Single and paired replacements in a nanobody against HypA

The target is the hydrogenase maturation factor HypA from Francisella.

Target sequence: MHEFSLCQSVISIAKKAAENNSKKVSKIVVKIGNLAGVDIESFEFWFPVAAKDSVLEQAKLEIIHEQAIAKCKACEHEFELTRLYEQCPNCGSFEKDILKGKDMLVESIVFN

Starting nanobody, numbered sequentially from its first residue: EVQLVESGGGLVQAGGSLRLSCVASGISIGNDVLAWYRQPPGNERDWVATILGIIKMYADSVKGRFTVSRDNAKNTLYLQMNSLEPEDTATYYCWDEDNDIWGQGTLVTVSS

Computed backbone of the complex, before any changes:
């Protein structure tokens, strides 16, 4: 299950960030790009299951959505990217750098 | 045989930028938990950033200024450091958590 594995990875990273803090985590904020390949509903469903028996078990999950932005390599136009294979709306090139929206970011961890 | 080698450190004025590289040899880093740490002079080693797949996390002190990334084709972990402050002065280390291997470090000095 792809999203359960992602939940386990997020929790693993968050646990390590919390190692020097003995307090329980009350909230975790995750920013998810629209090109990250994540089904948000599935991620939300599996998160409490993956967090069971950890310092994150009681944490409220907050998700921030991030719109992907690309920069055309041919004309340097910046544009919103909904699908990986879209052409630059200015010049029609398929060559682009994706500036944001491909990743998941553990934005913050809030301790009690 | 298995090594992580950092480079890109140096002397920079406050507000400047540096890009650090960590080149791995003897292993593939593509699926590993990779991190940057830094040790300010006379202080303990502090966590800076972690990357696992599409998932990233940053210490509060560097959020919005530093970006971790990797290039699997070059087997290299990067840290882009923008808007540098004197408090960023430290020796920067990369760490492959899965293999428990540290680099030798690269010194970054930020002058005001």
């Amino acid at each position: 299950m792809h999203e359960f594995s992602l939940c386990q990875s997020v929790i693993s990273i968050a646990k390590k960030a919390a190692e020097n803090n003995s307090k329980k985590v009350s909230k975790i904020v995750v920013k998810i790009g629209n090109l990250a390949g994540v089904d948000i509903e599935s991620f939300e469903f599996w998160f409490p299951v993956a967090a069971k028996d950890s310092v994150l078990e009681q944490a409220k999950l907050e998700i921030i959505h991030e719109q992907a932005i690309a920069k055309c390599k041919a004309c340097e136009h910046e544009f919103e990217l909904t699908r990986l294979y879209e052409q630059c709306p200015n010049c029609g090139s398929f060559e682009k750098d994706i500036l944001k929206g491909k990743d998941m970011l553990v934005e913050s961890i809030v301790f009690n | 045989e298995v090594q992580l080698v950092e480079s890109g450190g140096g002397l920079v004025q406050a507000g400047g930028s540096l890009r650090l590289s960590c080149v791995a040899s003897g292993i593939s880093i593509g699926n590993d938990v990779l991190a940057w740490y830094r040790q300010p002079p006379g202080n303990e080693r502090d966590w800076v950033a972690t990357i696992l797949g599409i998932i990233k996390m940053y210490a509060d002190s560097v959020k919005g200024r530093f970006t971790v990334s990797r290039d699997n084709a070059k087997n290299t972990l990067y840290l882009q450091m923008n808007s540098l402050e004197p408090e960023d002065t430290a020796t920067y280390y990369c760490w492959d958590e899965d293999n428990d291997i540290w680099g030798q470090g690269t010194l970054v000095t930020v002058s005001s």

Every structure and outcome below comes from a structure prediction model, and none has been tested at the bench.

When introduced into this binder, I54K is predicted to impair binding to the target, so the starting design remains the incumbent. Position 54 is in CDR2, where the binder's I54 sits against the target's L6, A36 and M104 and shares a backbone-backbone H-bond with M104. K54 keeps only the L6 contact, and its side chain H-bonds to the backbone of A36 instead. The binder's K56 also loses its packing against D103. A likely reason is that a charged side chain suits this greasy patch less well than isoleucine.

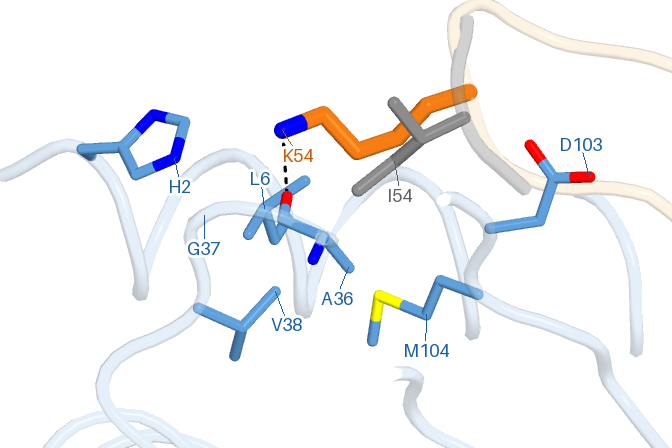
I54K in CDR2, with the old side chain in gray, the new one in orange and target residues including L6, A36 and M104 in blue. Here and below, any dashes link polar atoms that lie close in one sampled model; the text follows the consensus of the predictions, so the two can differ.

With I54F/I55L, the binder is expected to bind much less tightly, and the incumbent stays. Both positions are in CDR2. I54 has the contacts just described, while its neighbor I55 rests against the target's S9, V10, I13 and M104. The model can't place either new side chain with confidence, so there are no new contacts to compare. Phenylalanine's extra bulk may be hard to fit at 54, but the pair doesn't show which replacement does the damage.

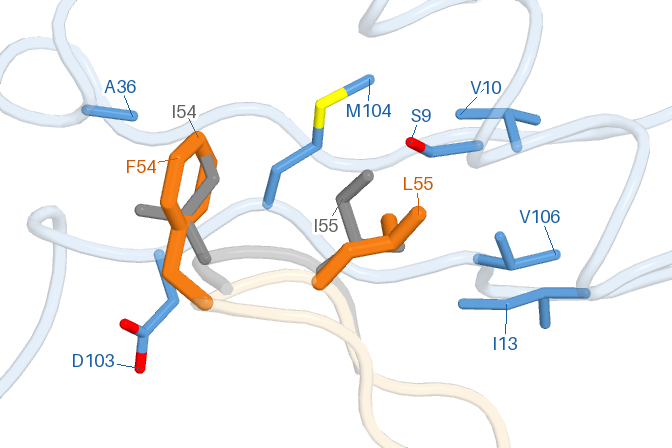
I54F and I55L in CDR2, drawn with target residues including S9, V10, I13 and M104.

The predicted effect of E97W on binding, judged against the incumbent, is a reduction, and the mutant is dropped. E97 is in CDR3, where it touches the target's K16 and forms a salt bridge with it. W97 still lies against K16 and adds S12, and the binder's W95 also moves onto K16. The extra contact doesn't pay off, perhaps because tryptophan has no negative charge to offer the lysine.

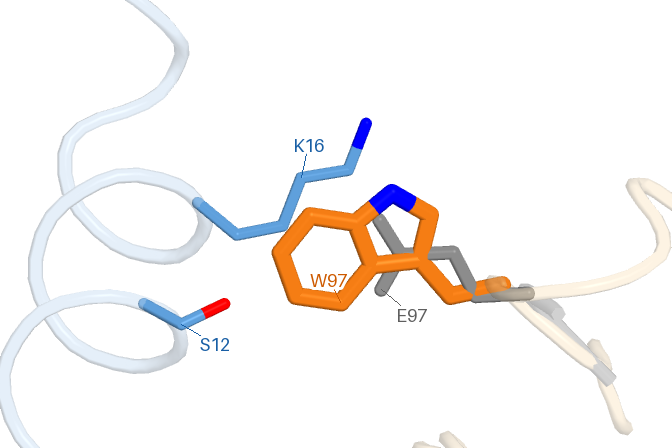
E97W in CDR3, with the target's S12 and K16.

When introduced into this binder, I54T is predicted to impair binding to the target severely, so the incumbent is unchanged. In place of isoleucine's contacts with L6, A36 and M104, T54 only grazes the target's D103 and M104, and the backbone H-bond with M104 is gone. Threonine is smaller and more polar, which probably leaves too little greasy surface to cover this patch.

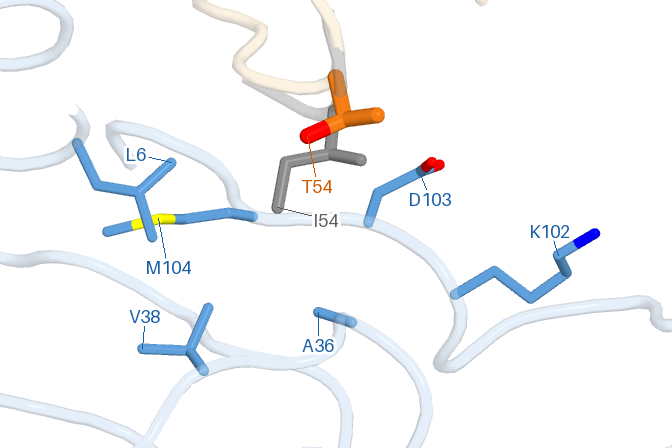
I54T in CDR2, with target residues including L6, A36, D103 and M104.

With V33I, the binder is expected to bind just as tightly, and the incumbent is kept. Position 33 is in CDR1. V33 has no steady contact with the target, and I33 does little more than brush S12. Swapping one greasy side chain for a slightly larger one changes almost nothing at the interface, which fits the flat result.

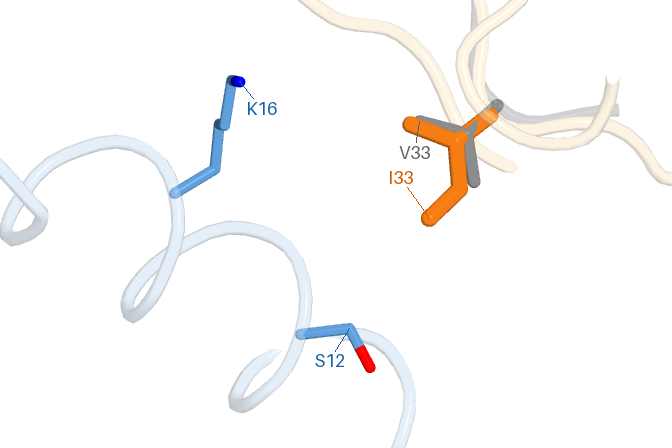
V33I in CDR1, with the target's S12 and K16.

The predicted effect of K56R/M57S on binding, judged against the incumbent, is a reduction, and neither replacement is carried forward. Both are in CDR2. R56 keeps everything K56 has: contact and a salt bridge with the target's D103, plus backbone H-bonds with M104 and V106. M57 covers I13, A17, V106 and I109, whereas S57 just skims I13, L105 and V106. The binder's I54 also loses A36. The small, polar serine is the likelier culprit, though the pair doesn't prove it.

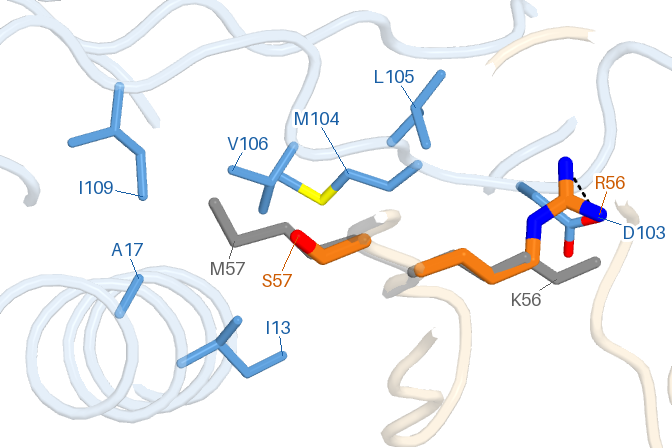
K56R and M57S in CDR2, with target residues including I13, A17, D103, V106 and I109.

When introduced into this binder, L52I is predicted to improve binding to the target, and this mutant becomes the new incumbent. Position 52 is in CDR2. Leucine and isoleucine are equally greasy and the same size, and both rest against the target's S9 and I13. The contacts therefore don't explain the gain.

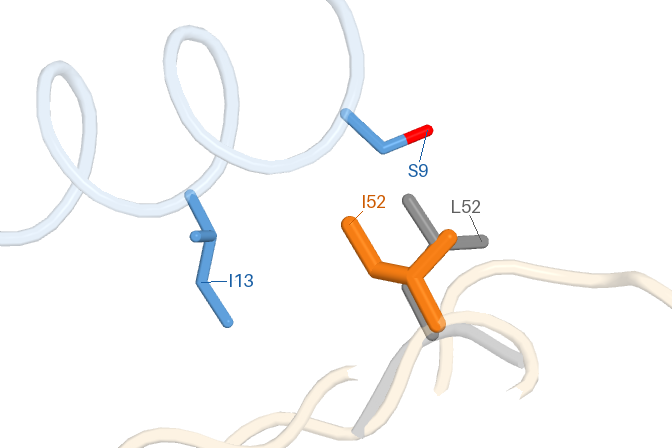
L52I in CDR2, with the target's S9 and I13.

With V33T/K56R, the binder is expected to bind more tightly, and both replacements are carried forward. In CDR1, neither V33 nor T33 makes a steady contact with the target. In CDR2, R56 keeps the salt bridge with D103 and the backbone H-bonds with M104 and V106, and now also lies against D103, as does the binder's I54. Arginine's larger side chain may help cover D103, but the two replacements can't be credited separately.

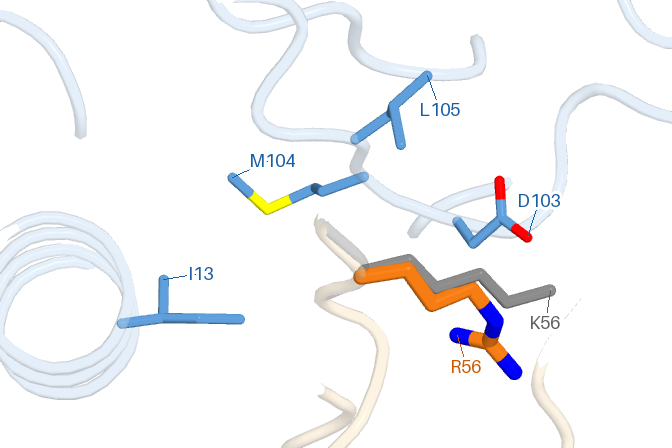
K56R in CDR2, with the target's I13, D103, M104 and L105.

The predicted effect of I52H on binding, judged against the incumbent, is an improvement, so H52 joins the incumbent. I52 now rests only against the target's S9, and H52 replaces that contact with an H-bond to S9. A polar side chain that can H-bond is a plausible match for a serine, where isoleucine can offer only packing.

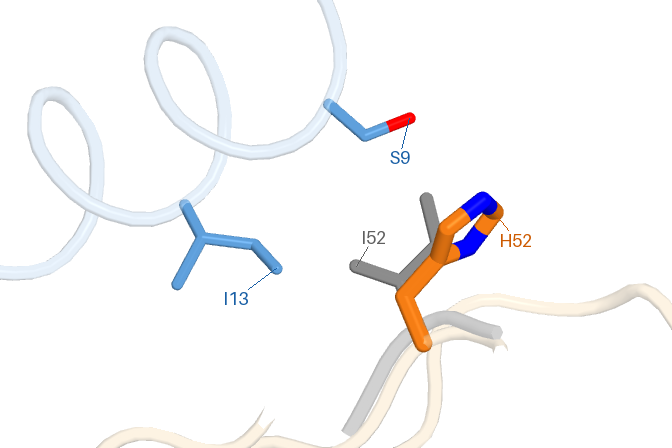
I52H in CDR2, with the target's S9 and I13.

When introduced into this binder, R56Y/M57R is predicted to impair binding to the target severely, and the incumbent stands. Y56 still touches D103 and keeps the backbone H-bonds with M104 and V106, but loses the salt bridge. R57 holds on to I13, V106 and I109 but loses A17, and the binder's framework residue W47 lets go of A17 too. Putting a charge among the target's greasy side chains is a probable cost, though the two changes aren't separated.

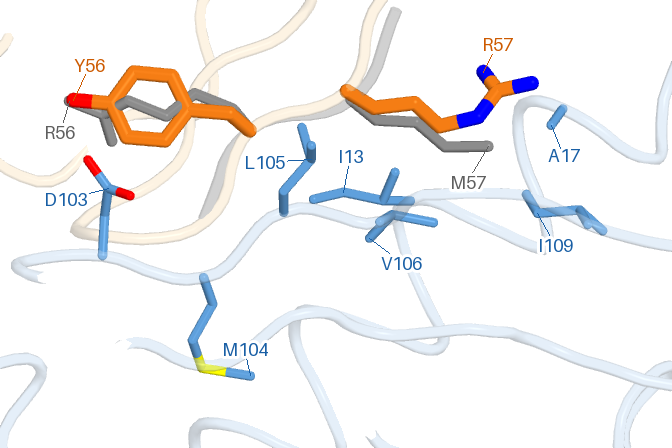
R56Y and M57R in CDR2, with target residues including I13, A17, D103, V106 and I109.

With I54R, the binder is expected to bind less tightly, and the incumbent is retained. I54 currently sits against L6 and M104 and shares the backbone H-bond with M104. R54 keeps L6 and gains a side-chain H-bond to the backbone of A36, much as K54 does. H52 picks up S12 and I13 and M57 picks up S108, but W47 loses A17, Y58 loses L105, and R56 loses its backbone H-bond with M104. As with lysine, a charge seems a poor match for this greasy spot.

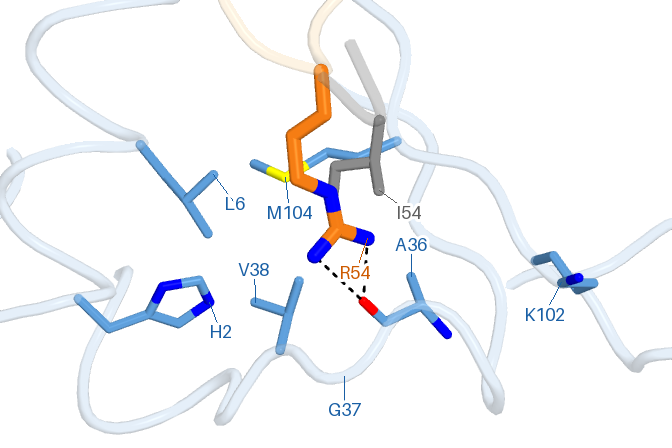
I54R in CDR2, with target residues including L6, A36 and M104.

The predicted effect of R56L on binding, judged against the incumbent, is neutral, so R56 stays. L56 gives up the salt bridge with D103 but still lies against that residue, and both backbone H-bonds remain. The salt bridge may therefore add little here, or leucine's packing may make up for it.

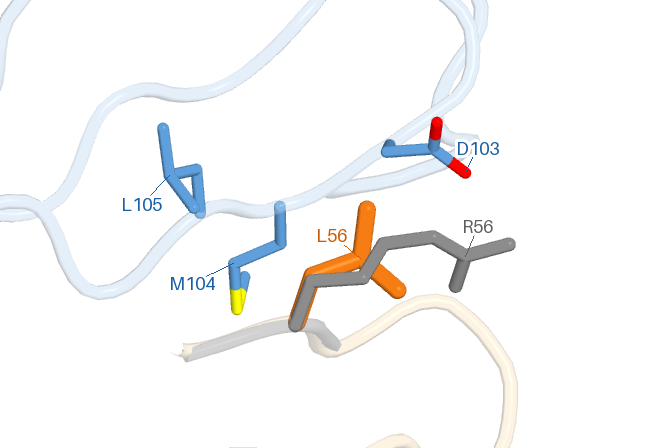
R56L in CDR2, with the target's D103, M104 and L105.

When introduced into this binder, I55V/R56N is predicted to impair binding to the target severely, and the incumbent holds. V55 touches the same four target residues as I55: S9, V10, I13 and M104. N56 keeps the backbone H-bonds with M104 and V106, but its side chain loses D103 altogether. Asparagine is probably too short to replace arginine's contact, though valine's smaller size could also contribute.

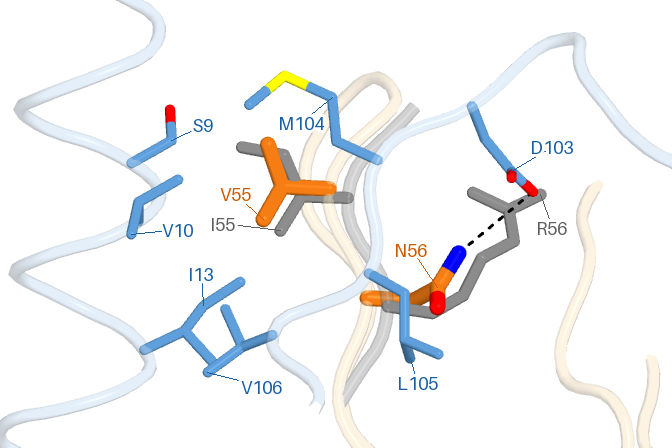
I55V and R56N in CDR2, with target residues including S9, V10, I13, D103 and M104.

With R56W, the binder is expected to bind less tightly, and the incumbent is unchanged. W56 keeps the contact with D103 and both backbone H-bonds, losing only the salt bridge. L56 shows the same pattern without a penalty, so the contacts don't explain the drop. Tryptophan's bulk is one possible cause.

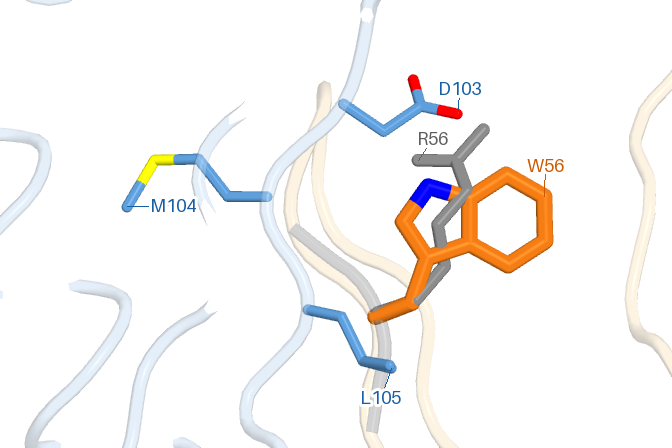
R56W in CDR2, with the target's D103, M104 and L105.

The predicted effect of I54W on binding, judged against the incumbent, is a large reduction, and I54 is kept. W54 touches more of the target than I54 does, reaching L6, A36, V38, D103 and M104. T33 gains an H-bond to S12, H52 reaches I13, and E97 reaches K16. Against that, the backbone H-bonds from 54 and 56 to M104 disappear, W47 loses A17, and Y58 loses L105. Tryptophan is probably too big to fit without disturbing its neighbors.

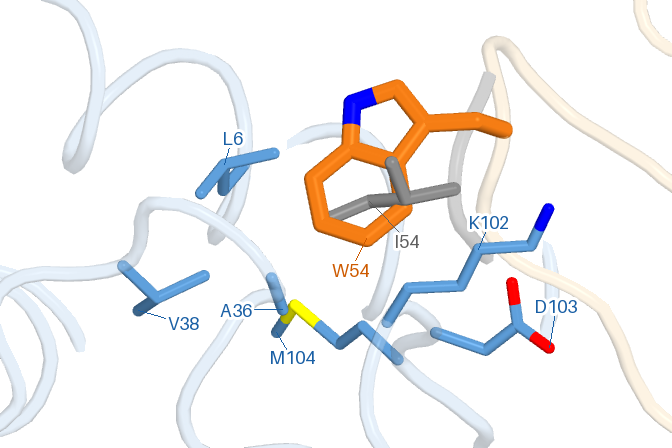
I54W in CDR2, with target residues including L6, A36, V38, D103 and M104.

When introduced into this binder, R56K is predicted to have no effect on binding to the target, so R56 remains. K56 makes every contact R56 makes: packing and a salt bridge with D103, and backbone H-bonds with M104 and V106. Both side chains are long and positively charged, which fits the tie. It also leaves open how much K56R added when it arrived alongside V33T.

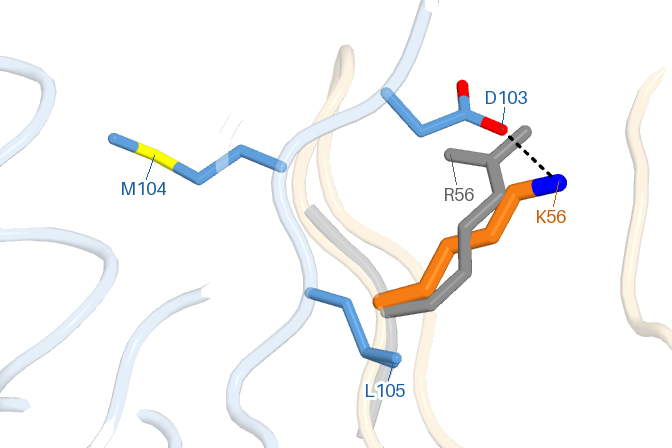
R56K in CDR2, with the target's D103, M104 and L105.

With I55L/Y58L, the binder is expected to bind less tightly, and neither replacement is adopted. Both are in CDR2. L55 touches the same target residues as I55, but L58 has only a marginal contact with L105, where Y58 sits firmly. E97 regains its salt bridge with K16, while W95 loses its contact there. Losing tyrosine's large aromatic ring is a reasonable suspect, but the pair doesn't isolate it.

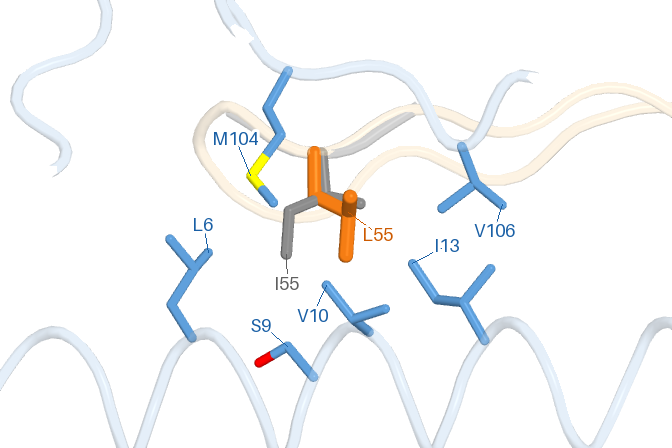
I55L in CDR2, with target residues including S9, V10, I13 and M104.

The predicted effect of I54F/E97N on binding, judged against the incumbent, is a large reduction, and the incumbent survives. F54 still rests against L6 and M104 but loses the backbone H-bond with M104. In CDR3, E97 makes only slight contact with S12, and N97 makes only slight contact with K16. T33 gains an H-bond to S12 and H52 reaches I13, while I55 loses S9. The lost backbone H-bond may matter most, though the pair can't confirm it.

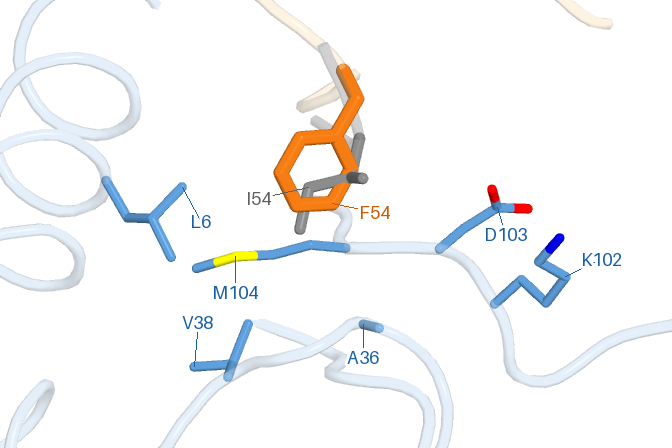
I54F in CDR2, with target residues including L6, A36, D103 and M104.

The best design overall is the incumbent carrying V33T/L52H/K56R, which is predicted to bind far better than the starting nanobody.

Final sequence: EVQLVESGGGLVQAGGSLRLSCVASGISIGNDTLAWYRQPPGNERDWVATIHGIIRMYADSVKGRFTVSRDNAKNTLYLQMNSLEPEDTATYYCWDEDNDIWGQGTLVTVSS

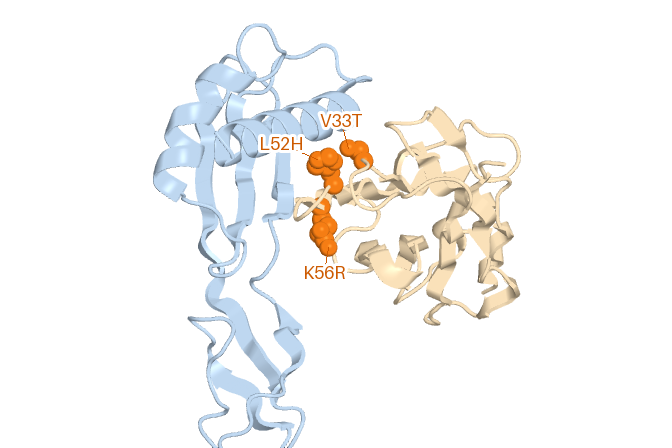
The whole final complex, with the target in pale blue, the binder in pale orange and the side chains that differ from the start shown as orange spheres.

What the predictions favor is a CDR2 that lays greasy side chains over this target and holds its edge strand through the backbone. Position 54 is the strictest: keep isoleucine, which covers L6 and M104 while its backbone H-bonds to M104. Lysine, arginine, threonine and tryptophan all do worse alone, and phenylalanine does worse in both pairs. Extra contacts don't rescue a replacement there.

Position 57 also looks greasy, with methionine covering I13, A17, V106 and I109. Serine and arginine both appear in losing pairs, so avoiding polar or charged side chains is sensible but not proven. The same caution applies to keeping I55 against S9, V10, I13 and M104, and Y58 against L105.

Position 56 is more forgiving. Arginine, lysine and leucine come out level, so a side chain that reaches D103 seems more useful than a charge as such. Tryptophan is worse, and tyrosine and asparagine appear only in losing pairs. At 52, histidine is favored for its H-bond to S9.

At the edges, E97 is worth keeping near the positively charged K16, since tryptophan loses there, although its contact in the final design is slight. Position 33 tolerates isoleucine, and threonine is part of a winning pair, but its own share of that gain is unknown.